Engineer: The target is a STAS domain-containing protein: MAIKITEQSDTLTHISIADEMTIYTVLEQKNELLAQLKPGQQLQLDLSAVPEIDSAGMQLLIHLKKKAKQLDNEFSLTNHSQTVVEVIGLFNLTSFFGDPIVITADRSAS

The starting antibody Fv, numbered sequentially along each chain, is: VH: EVKLQESGAELVKPGASVKLSCKASGYILELELSDWVKQRPGQGLEWIGNILDVIGYVNYNEKFKNKATLTVDTSSSTAYMQLSSLTSDDSAVYYCARYDLSGTVRKYFVLEFWGQGTSVTVSS VL: DIVMTQSQKFMSTSVGDRVSITCKASQNINNYLSWYQQKPGKSPKPLIYWASNRNTGVPDRFTGSRSGTDFTLTISNVQSEDLADYFCEQAYQYPYTFGAGTKLELK

In silico complex, binder last:
């Protein structure tokens, strides 16, 4: 299973993604994650175990953020792996997502 | 293969505006960045900015933020750049360009696909 | 803004020679450096991405290398079709910036 629900309450669902987020994985991930977007609640994605993300993975994250706004769900990303930080930086989407990112090195430190 | 077709050459008067277009065809991803680059005759390249197609988010080079306006029509896969208050300094070839976002992430940093360029001449 | 300096504006060469075109970044840009070739009347064409990786369809006589903030495009066994302008570009941070270019000419 690509995702793991690590905490769930009346107001919050916390999910860990321990897989790549790429053209090869995003269809199943989309279906599983959309099922967790509950109106008026909060969804947090822990990205610490995401070893690779491509443009399809970024499309999924953008889609989830937009869909969450439509549902009045507070969608957030946490614990970004270095790879995720680099790709978010490529598209200059830090402000779009609005999440704090702990930076251990600049964009190019891999 | 992605192809970028730019609009035709423009001969315009000082103070006018012009709107350039860049139509993409071929393999089109939902997440696309369209970049615009200026090249004056016999000179190097200047990055104007880019637009992220899916959300319309624009990143401008500060030098151009009061000169260029970037927009996109996602239904037609066409990016636009409007240049305002034209002066002779705006006479140049303008390229649209895109990244190969279907490949490895390391290729996301290189402009793979280029239009043929649009010549804008501002006559005095 | 990050300044990309190509100190040689022109380079003269002969077919079969080995030439090196240099590009220096004003700060650390890691490997976010690309090389482009542009022939007269044509749009730029990417040669090297990620400082040293050849782009698809680029002959293996083109190689890119990095030492700190110094980047080099090397053309071994220069061919007549390699006579063009060569530009580096950083994509480390906005605004993206290009070097001023190096024109490779025949002697």
């Amino acid at each position: 299973m690509a995702i793991k629900i690590t905490e769930q309450s009346d107001t919050l669902t916390h999910i860990s993604i321990a897989d790549e987020m790429t053209i090869y994985t995003v269809l199943e991930q989309k279906n599983e994650l959309l099922a967790q977007l509950k109106p008026g609640q909060q969804l947090q994605l822990d990205l610490s175990a995401v070893p690779e993300i491509d443009s399809a993975g970024m499309q999924l994250l953008i889609h989830l953020k937009k869909k969450a706004k439509q549902l009045d769900n507070e969608f957030s990303l946490t614990n970004h792996s270095q790879t995720v930080v680099e790709v978010i930086g490529l598209f200059n989407l830090t402000s779009f997502f609005g999440d704090p990112i702990v930076i251990t090195a600049d964009r190019s430190a891999s | 293969e992605v192809k970028l077709q730019e609009s035709g050459a423009e001969l315009v008067k000082p103070g006018a505006s012009v709107k350039l277009s860049c139509k993409a065809s071929g393999y089109i991803l939902e997440l696309e960045l369209s970049d615009w680059v200026k090249q004056r005759p016999g000179q190097g390249l200047e990055w104007i900015g880019n637009i992220l197609d899916v959300i319309g988010y624009v990143n401008y080079n500060e030098k151009f933020k009061n000169k260029a306006t970037l927009t996109v029509d996602t239904s037609s896969s066409t990016a636009y750049m409007q240049l305002s208050s034209l002066t002779s300094d705006d006479s140049a070839v303008y390229y649209c360009a895109r990244y190969d976002l279907s490949g490895t992430v390391r290729k996301y940093f290189v402009l793979e696909f280029w239009g043929q360029g649009t010549s804008v001449t501002v006559s005095s | 803004d990050i300044v990309m300096t190509q100190s040689q504006k022109f380079m003269s060469t002969s077919v079969g020679d080995r030439v090196s075109i240099t590009c220096k970044a004003s700060q650390n840009i890691n490997n976010y450096l690309s090389w482009y070739q542009q022939k007269p009347g044509k749009s730029p064409k990417p040669l090297i991405y990620w400082a040293s990786n050849r782009n698809t369809g680029v002959p293996d006589r083109f190689t890119g290398s990095r030492s700190g903030t110094d980047f080099t495009l090397t053309i071994s066994n220069v061919q007549s079709e390699d006579l063009a302008d060569y530009f580096c570009e950083q994509a480390y941070q906005y605004p993206y910036t290009f070097g001023a270019g190096t024109k490779l000419e025949l002697k």

Analyst: All structures and outcomes here are computed predictions, untested by experiment.

Engineer: What does heavy Val54→Tyr/Val105→Ala do? Val54 contacts target Ile62 and hydrogen-bonds through its backbone to target Lys66, while Val105 meets target Val87.

Analyst: The mutant ranks lower than the start, which remains the current lead. Its placement is uncertain, so contacts cannot explain the drop.

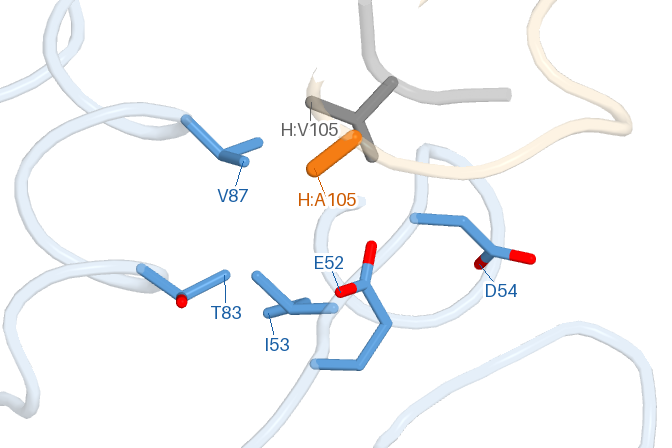
Heavy Val105→Ala near target Thr83 and Val87, with the old side chain gray, the new orange and target residues blue. Only one of the repeated predictions is pictured each time, with dashes for its possible hydrogen bonds; only those that persist from model to model count as bonds in the text.

Engineer: And heavy Leu101→Lys with light Tyr92→Met/Tyr96→Asp? On the target, Leu101 contacts Ser55 and Phe91, Tyr92 meets Asp106 and Arg107, and Tyr96 grazes Leu90 and Arg107.

Analyst: Predicted affinity is much lower, with no reliable binding geometry. Placing charges beside hydrophobic target residues may be costly.

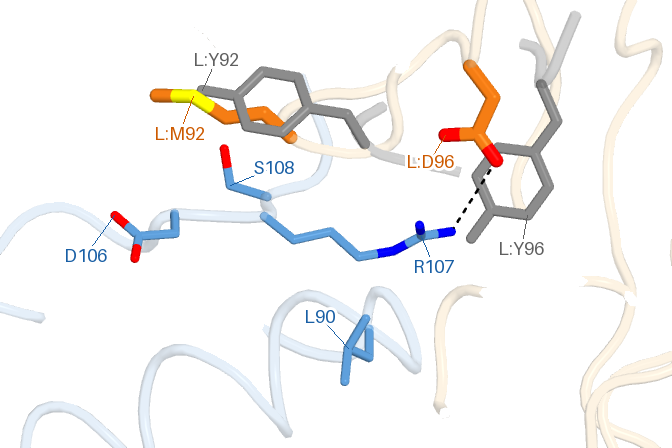
Light Tyr92→Met/Tyr96→Asp near target Leu90, Asp106 and Arg107.

Engineer: What about heavy Leu29→Met/Asn59→Asp with light Tyr92→Glu? Leu29 brushes target Ser55, Asn59 hydrogen-bonds to target Asn92, and Tyr92 lies against target Asp106.

Analyst: It ranks far lower and cannot be placed confidently. The glutamate might repel target Asp106, and the aspartate lacks asparagine's hydrogen-bond donor.

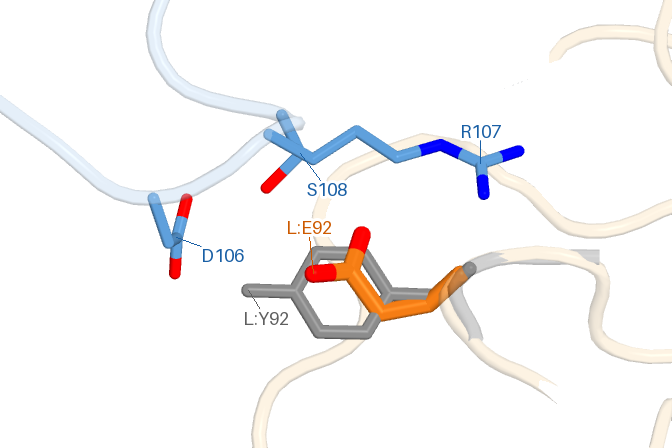
Light Tyr92→Glu, overlaid on the current lead's pose, near target Asp106 and Arg107.

Engineer: Take heavy Leu33→Pro/Tyr57→Phe with light Tyr92→Trp. Leu33 rests on target Phe91, Tyr57 skims target Asn92, and Tyr92's backbone bonds to target Arg107.

Analyst: By the model, this mutant is much less likely to bind. Its pose is unresolved, though proline could plausibly distort the first heavy loop.

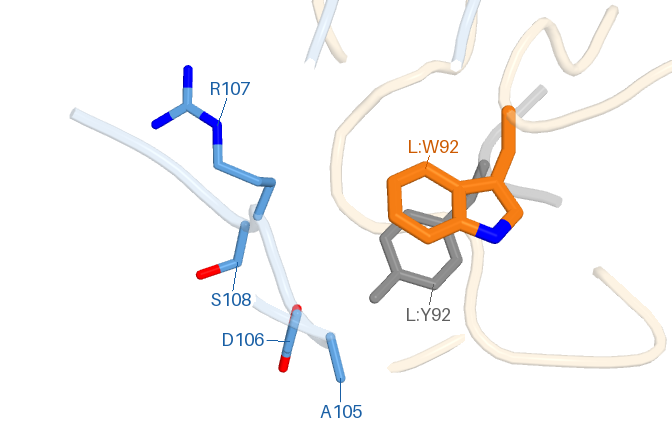
Light Tyr92→Trp beside target Asp106, Arg107 and Ser108.

Engineer: How does heavy Leu52→Val with light Gln93→Ser fare? Leu52 sits against target Leu93, and Gln93 just reaches target Arg107.

Analyst: The ranking is essentially unchanged, so neither mutation is kept. Valine only grazes target Phe91 and Leu93, and serine has no lasting contact, suggesting some tolerance for shorter side chains here.

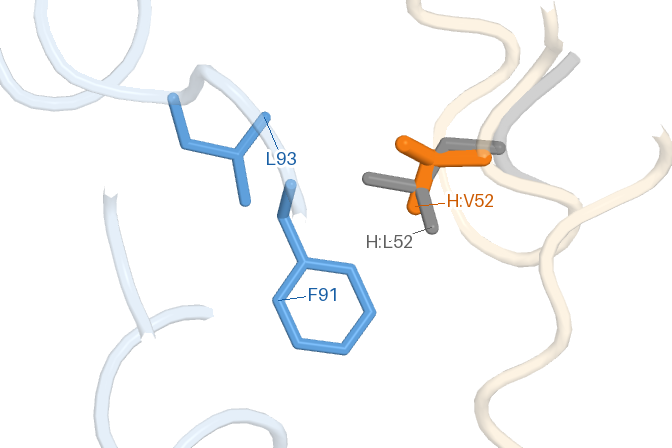
Heavy Leu52→Val beside target Phe91 and Leu93.

Engineer: Consider heavy Val54→Ser/Tyr108→Glu with light Asn30→Ser. Val54 meets target Ile62 and Lys66; Tyr108 covers target Asp54, Ser55, Leu90 and Phe91; Asn30 brushes target Ser108 and Ala109.

Analyst: Predicted affinity is far lower, and no dependable pose emerges. Trading a broad aromatic contact for a negative charge near target Asp54 probably contributes.

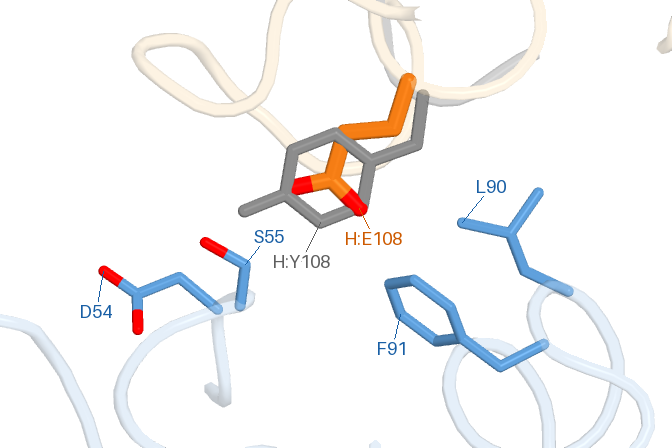
Heavy Tyr108→Glu, overlaid on the current lead's pose, near target Asp54, Ser55, Leu90 and Phe91.

Engineer: And light Tyr32→Arg/Tyr92→Phe/Tyr94→Leu? Tyr32 and Tyr92 hydrogen-bond to target Arg107, and Tyr94 leans on target Asn92.

Analyst: The combination is expected to hurt. The geometry is uncertain, but the new arginine may repel target Arg107.

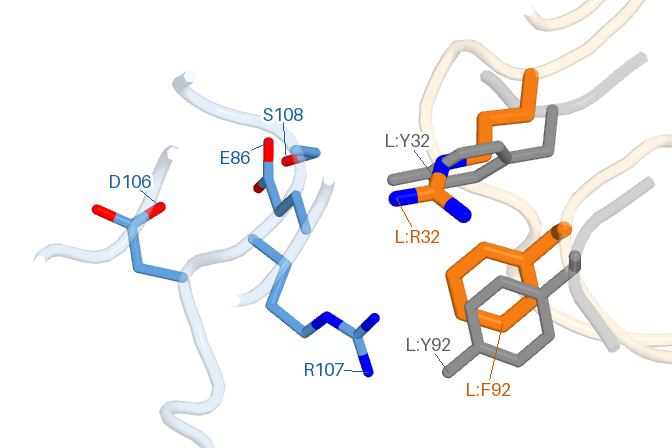
Light Tyr32→Arg/Tyr92→Phe near target Glu86, Asp106 and Arg107.

Engineer: What of light Asn30→Gly/Tyr94→Lys/Tyr96→Leu? Tyr94 contacts target Asn92, while Asn30 skims target Ser108 and Ala109, and Tyr96 target Leu90 and Arg107.

Analyst: It ranks about level, and the current lead stays. Lysine hydrogen-bonds to target Asn92 and the backbone of target Gly89 and Leu90. Glycine and leucine make no steady contact, and heavy Val54 loses target Ile62 and Lys66, so gains and losses may cancel.

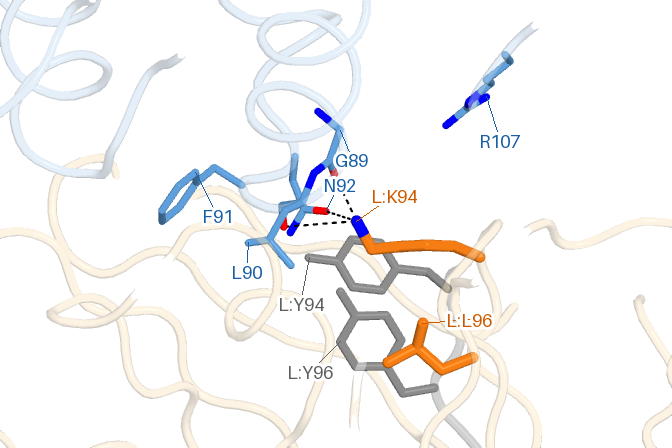
Light Tyr94→Lys/Tyr96→Leu near target Gly89, Leu90 and Asn92.

Engineer: Suppose heavy Tyr108→Phe joins light Tyr32→Phe. These tyrosines hydrogen-bond to the target backbone at Ser55 and Arg107, respectively.

Analyst: The mutant ranks much lower, without a trustworthy pose. Only the hydroxyls are removed, which suggests that at least one matters.

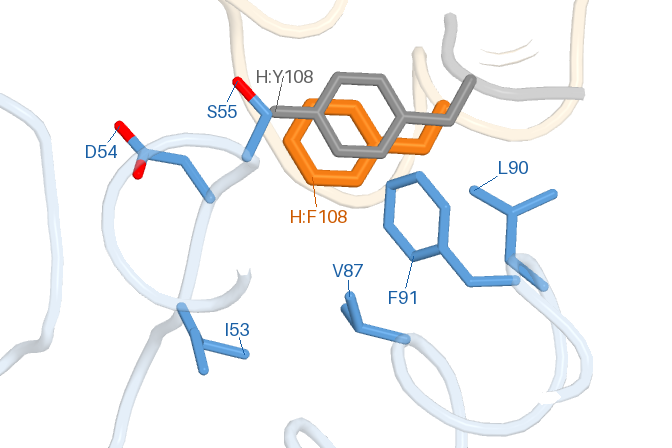
Heavy Tyr108→Phe among target Ser55, Val87, Leu90 and Phe91.

Engineer: What about heavy Tyr57→Leu with light Ile29→Ser? Tyr57 grazes target Asn92, and Ile29 has no stable target contact.

Analyst: Predicted affinity is higher, and this becomes the current lead. Leucine settles against target Asn92, perhaps fitting better than the ring. Serine makes no steady contact, but could act indirectly.

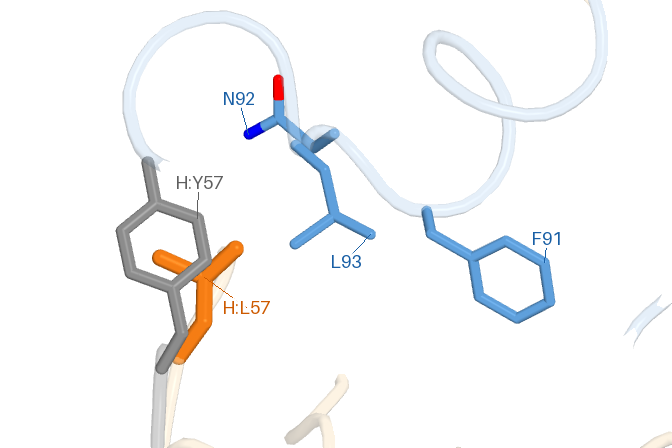
Heavy Tyr57→Leu beside target Phe91, Asn92 and Leu93.

Engineer: And heavy Glu30→Pro/Asp53→Ser with light Tyr96→Phe? Glu30 contacts target Gln59, Asp53 lacks a steady target partner, and Tyr96 brushes target Leu90 and Arg107.

Analyst: This ranks higher, so all three carry forward. Proline keeps target Gln59, serine remains unengaged, and phenylalanine rests on target Leu90. Light Tyr94 also gains that leucine, and light Tyr32 hydrogen-bonds to target Glu86. Better burial of the leucine may help, though no mutation is isolated.

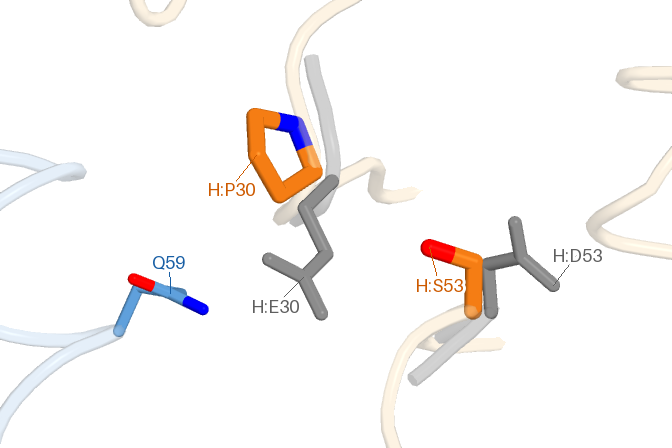
Heavy Glu30→Pro/Asp53→Ser with target Gln59.

Engineer: How about heavy Leu101→Tyr/Phe109→Tyr with light Phe96→Val? Leu101 meets target Ser55 and Phe91, and both phenylalanines contact target Leu90.

Analyst: The model finds it less likely to bind than the current lead. Heavy Tyr101 still reaches both partners, but heavy Tyr109 only skims target Leu90 and light Val96 loses contact. Looser packing there is a plausible cause.

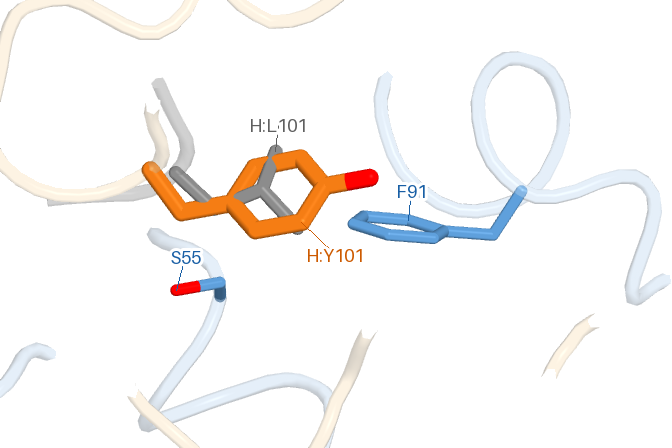
Heavy Leu101→Tyr beside target Ser55 and Phe91.

Engineer: Take heavy Leu57→Ile with light Tyr32→Phe/Phe96→Leu. The old residues contact target Asn92, Glu86 and Leu90, respectively.

Analyst: These are expected to hurt greatly. Isoleucine merely brushes target Asn92, Leu93 and Phe96, light Phe32 disengages, and light Leu96 only grazes target Arg107. Losing both the glutamate hydrogen bond and hydrophobic packing probably matters.

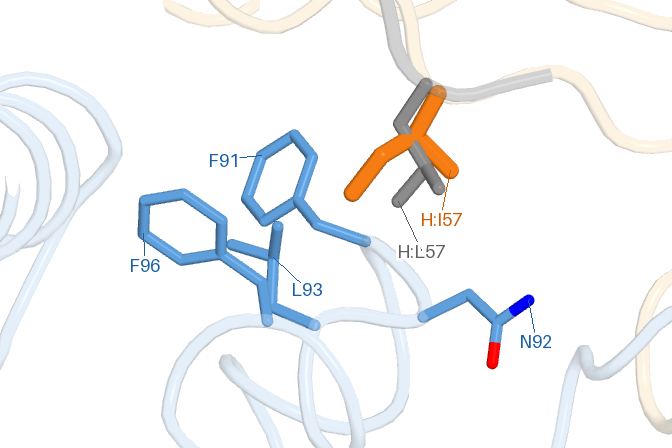
Heavy Leu57→Ile near target Asn92, Leu93 and Phe96.

Engineer: What does heavy Glu32→His/Val105→Ala with light Gln93→Ser do? Val105 contacts target Val87, while the others have no steady target partner.

Analyst: It ranks higher and becomes the current lead. Alanine meets target Thr83 and bonds through its backbone to target Glu52; histidine and serine remain unengaged. Heavy Leu29 gains target Ile23, and heavy Leu31 gains target Ile62 and a hydrogen bond to target Ser55, while heavy Leu101 and Tyr108 lose their bonds to that serine. The loops appear to resettle. The same alanine ranks lower alongside heavy Val54→Tyr, so credit remains uncertain.

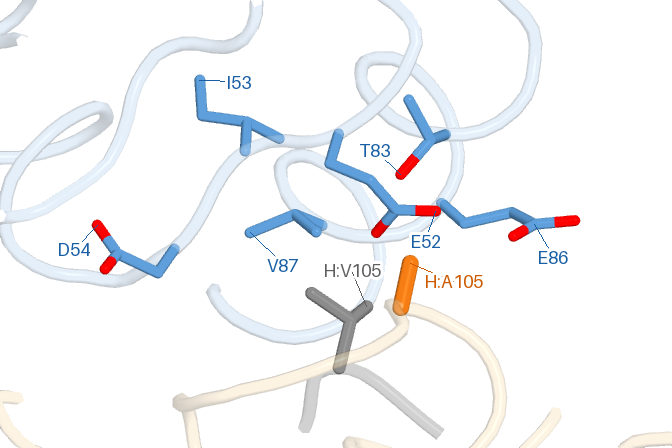
Heavy Val105→Ala near target Glu52, Thr83 and Val87.

Engineer: Which design is best overall?

Analyst: The current lead, which ranks far higher than the start. It carries heavy Glu30→Pro/Glu32→His/Asp53→Ser/Tyr57→Leu/Val105→Ala and light Ile29→Ser/Gln93→Ser/Tyr96→Phe: VH: EVKLQESGAELVKPGASVKLSCKASGYILPLHLSDWVKQRPGQGLEWIGNILSVIGLVNYNEKFKNKATLTVDTSSSTAYMQLSSLTSDDSAVYYCARYDLSGTARKYFVLEFWGQGTSVTVSS VL: DIVMTQSQKFMSTSVGDRVSITCKASQNSNNYLSWYQQKPGKSPKPLIYWASNRNTGVPDRFTGSRSGTDFTLTISNVQSEDLADYFCEQAYSYPFTFGAGTKLELK

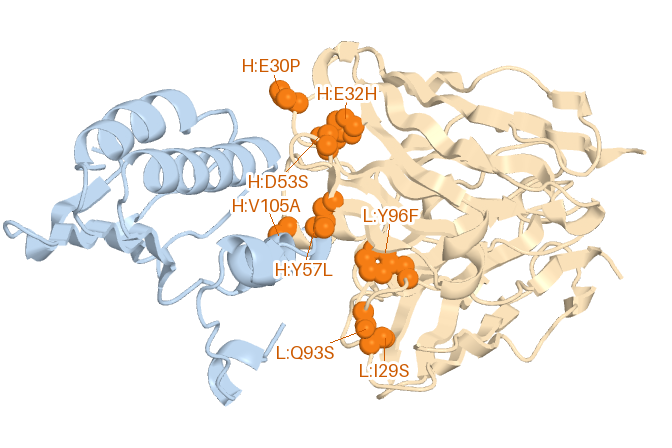
The final complex, with the target pale blue, the binder pale orange and side chains changed from the start as orange spheres.

Engineer: What does this target want from a binder?

Analyst: The predictions favor hydrophobic cover over target Leu90 and Phe91, from leucines at heavy 31, 33, 52 and 101 and aromatic rings at heavy 99 and 109 and light 94 and 96. Around that patch, they favor heavy Leu57 and Asn59 against target Asn92, and hydrogen-bonding tyrosines at light 32 and heavy 108, reaching target Glu86 and the target Ile53 backbone.

They disfavor charges at heavy 101 and 108, removing those tyrosine hydroxyls, and shrinking light Phe96. Every mutant replacing light Tyr92 or heavy Val54 also ranks lower, although neither is a main final contact. Because the mutations come in groups, each single-position preference is an inference.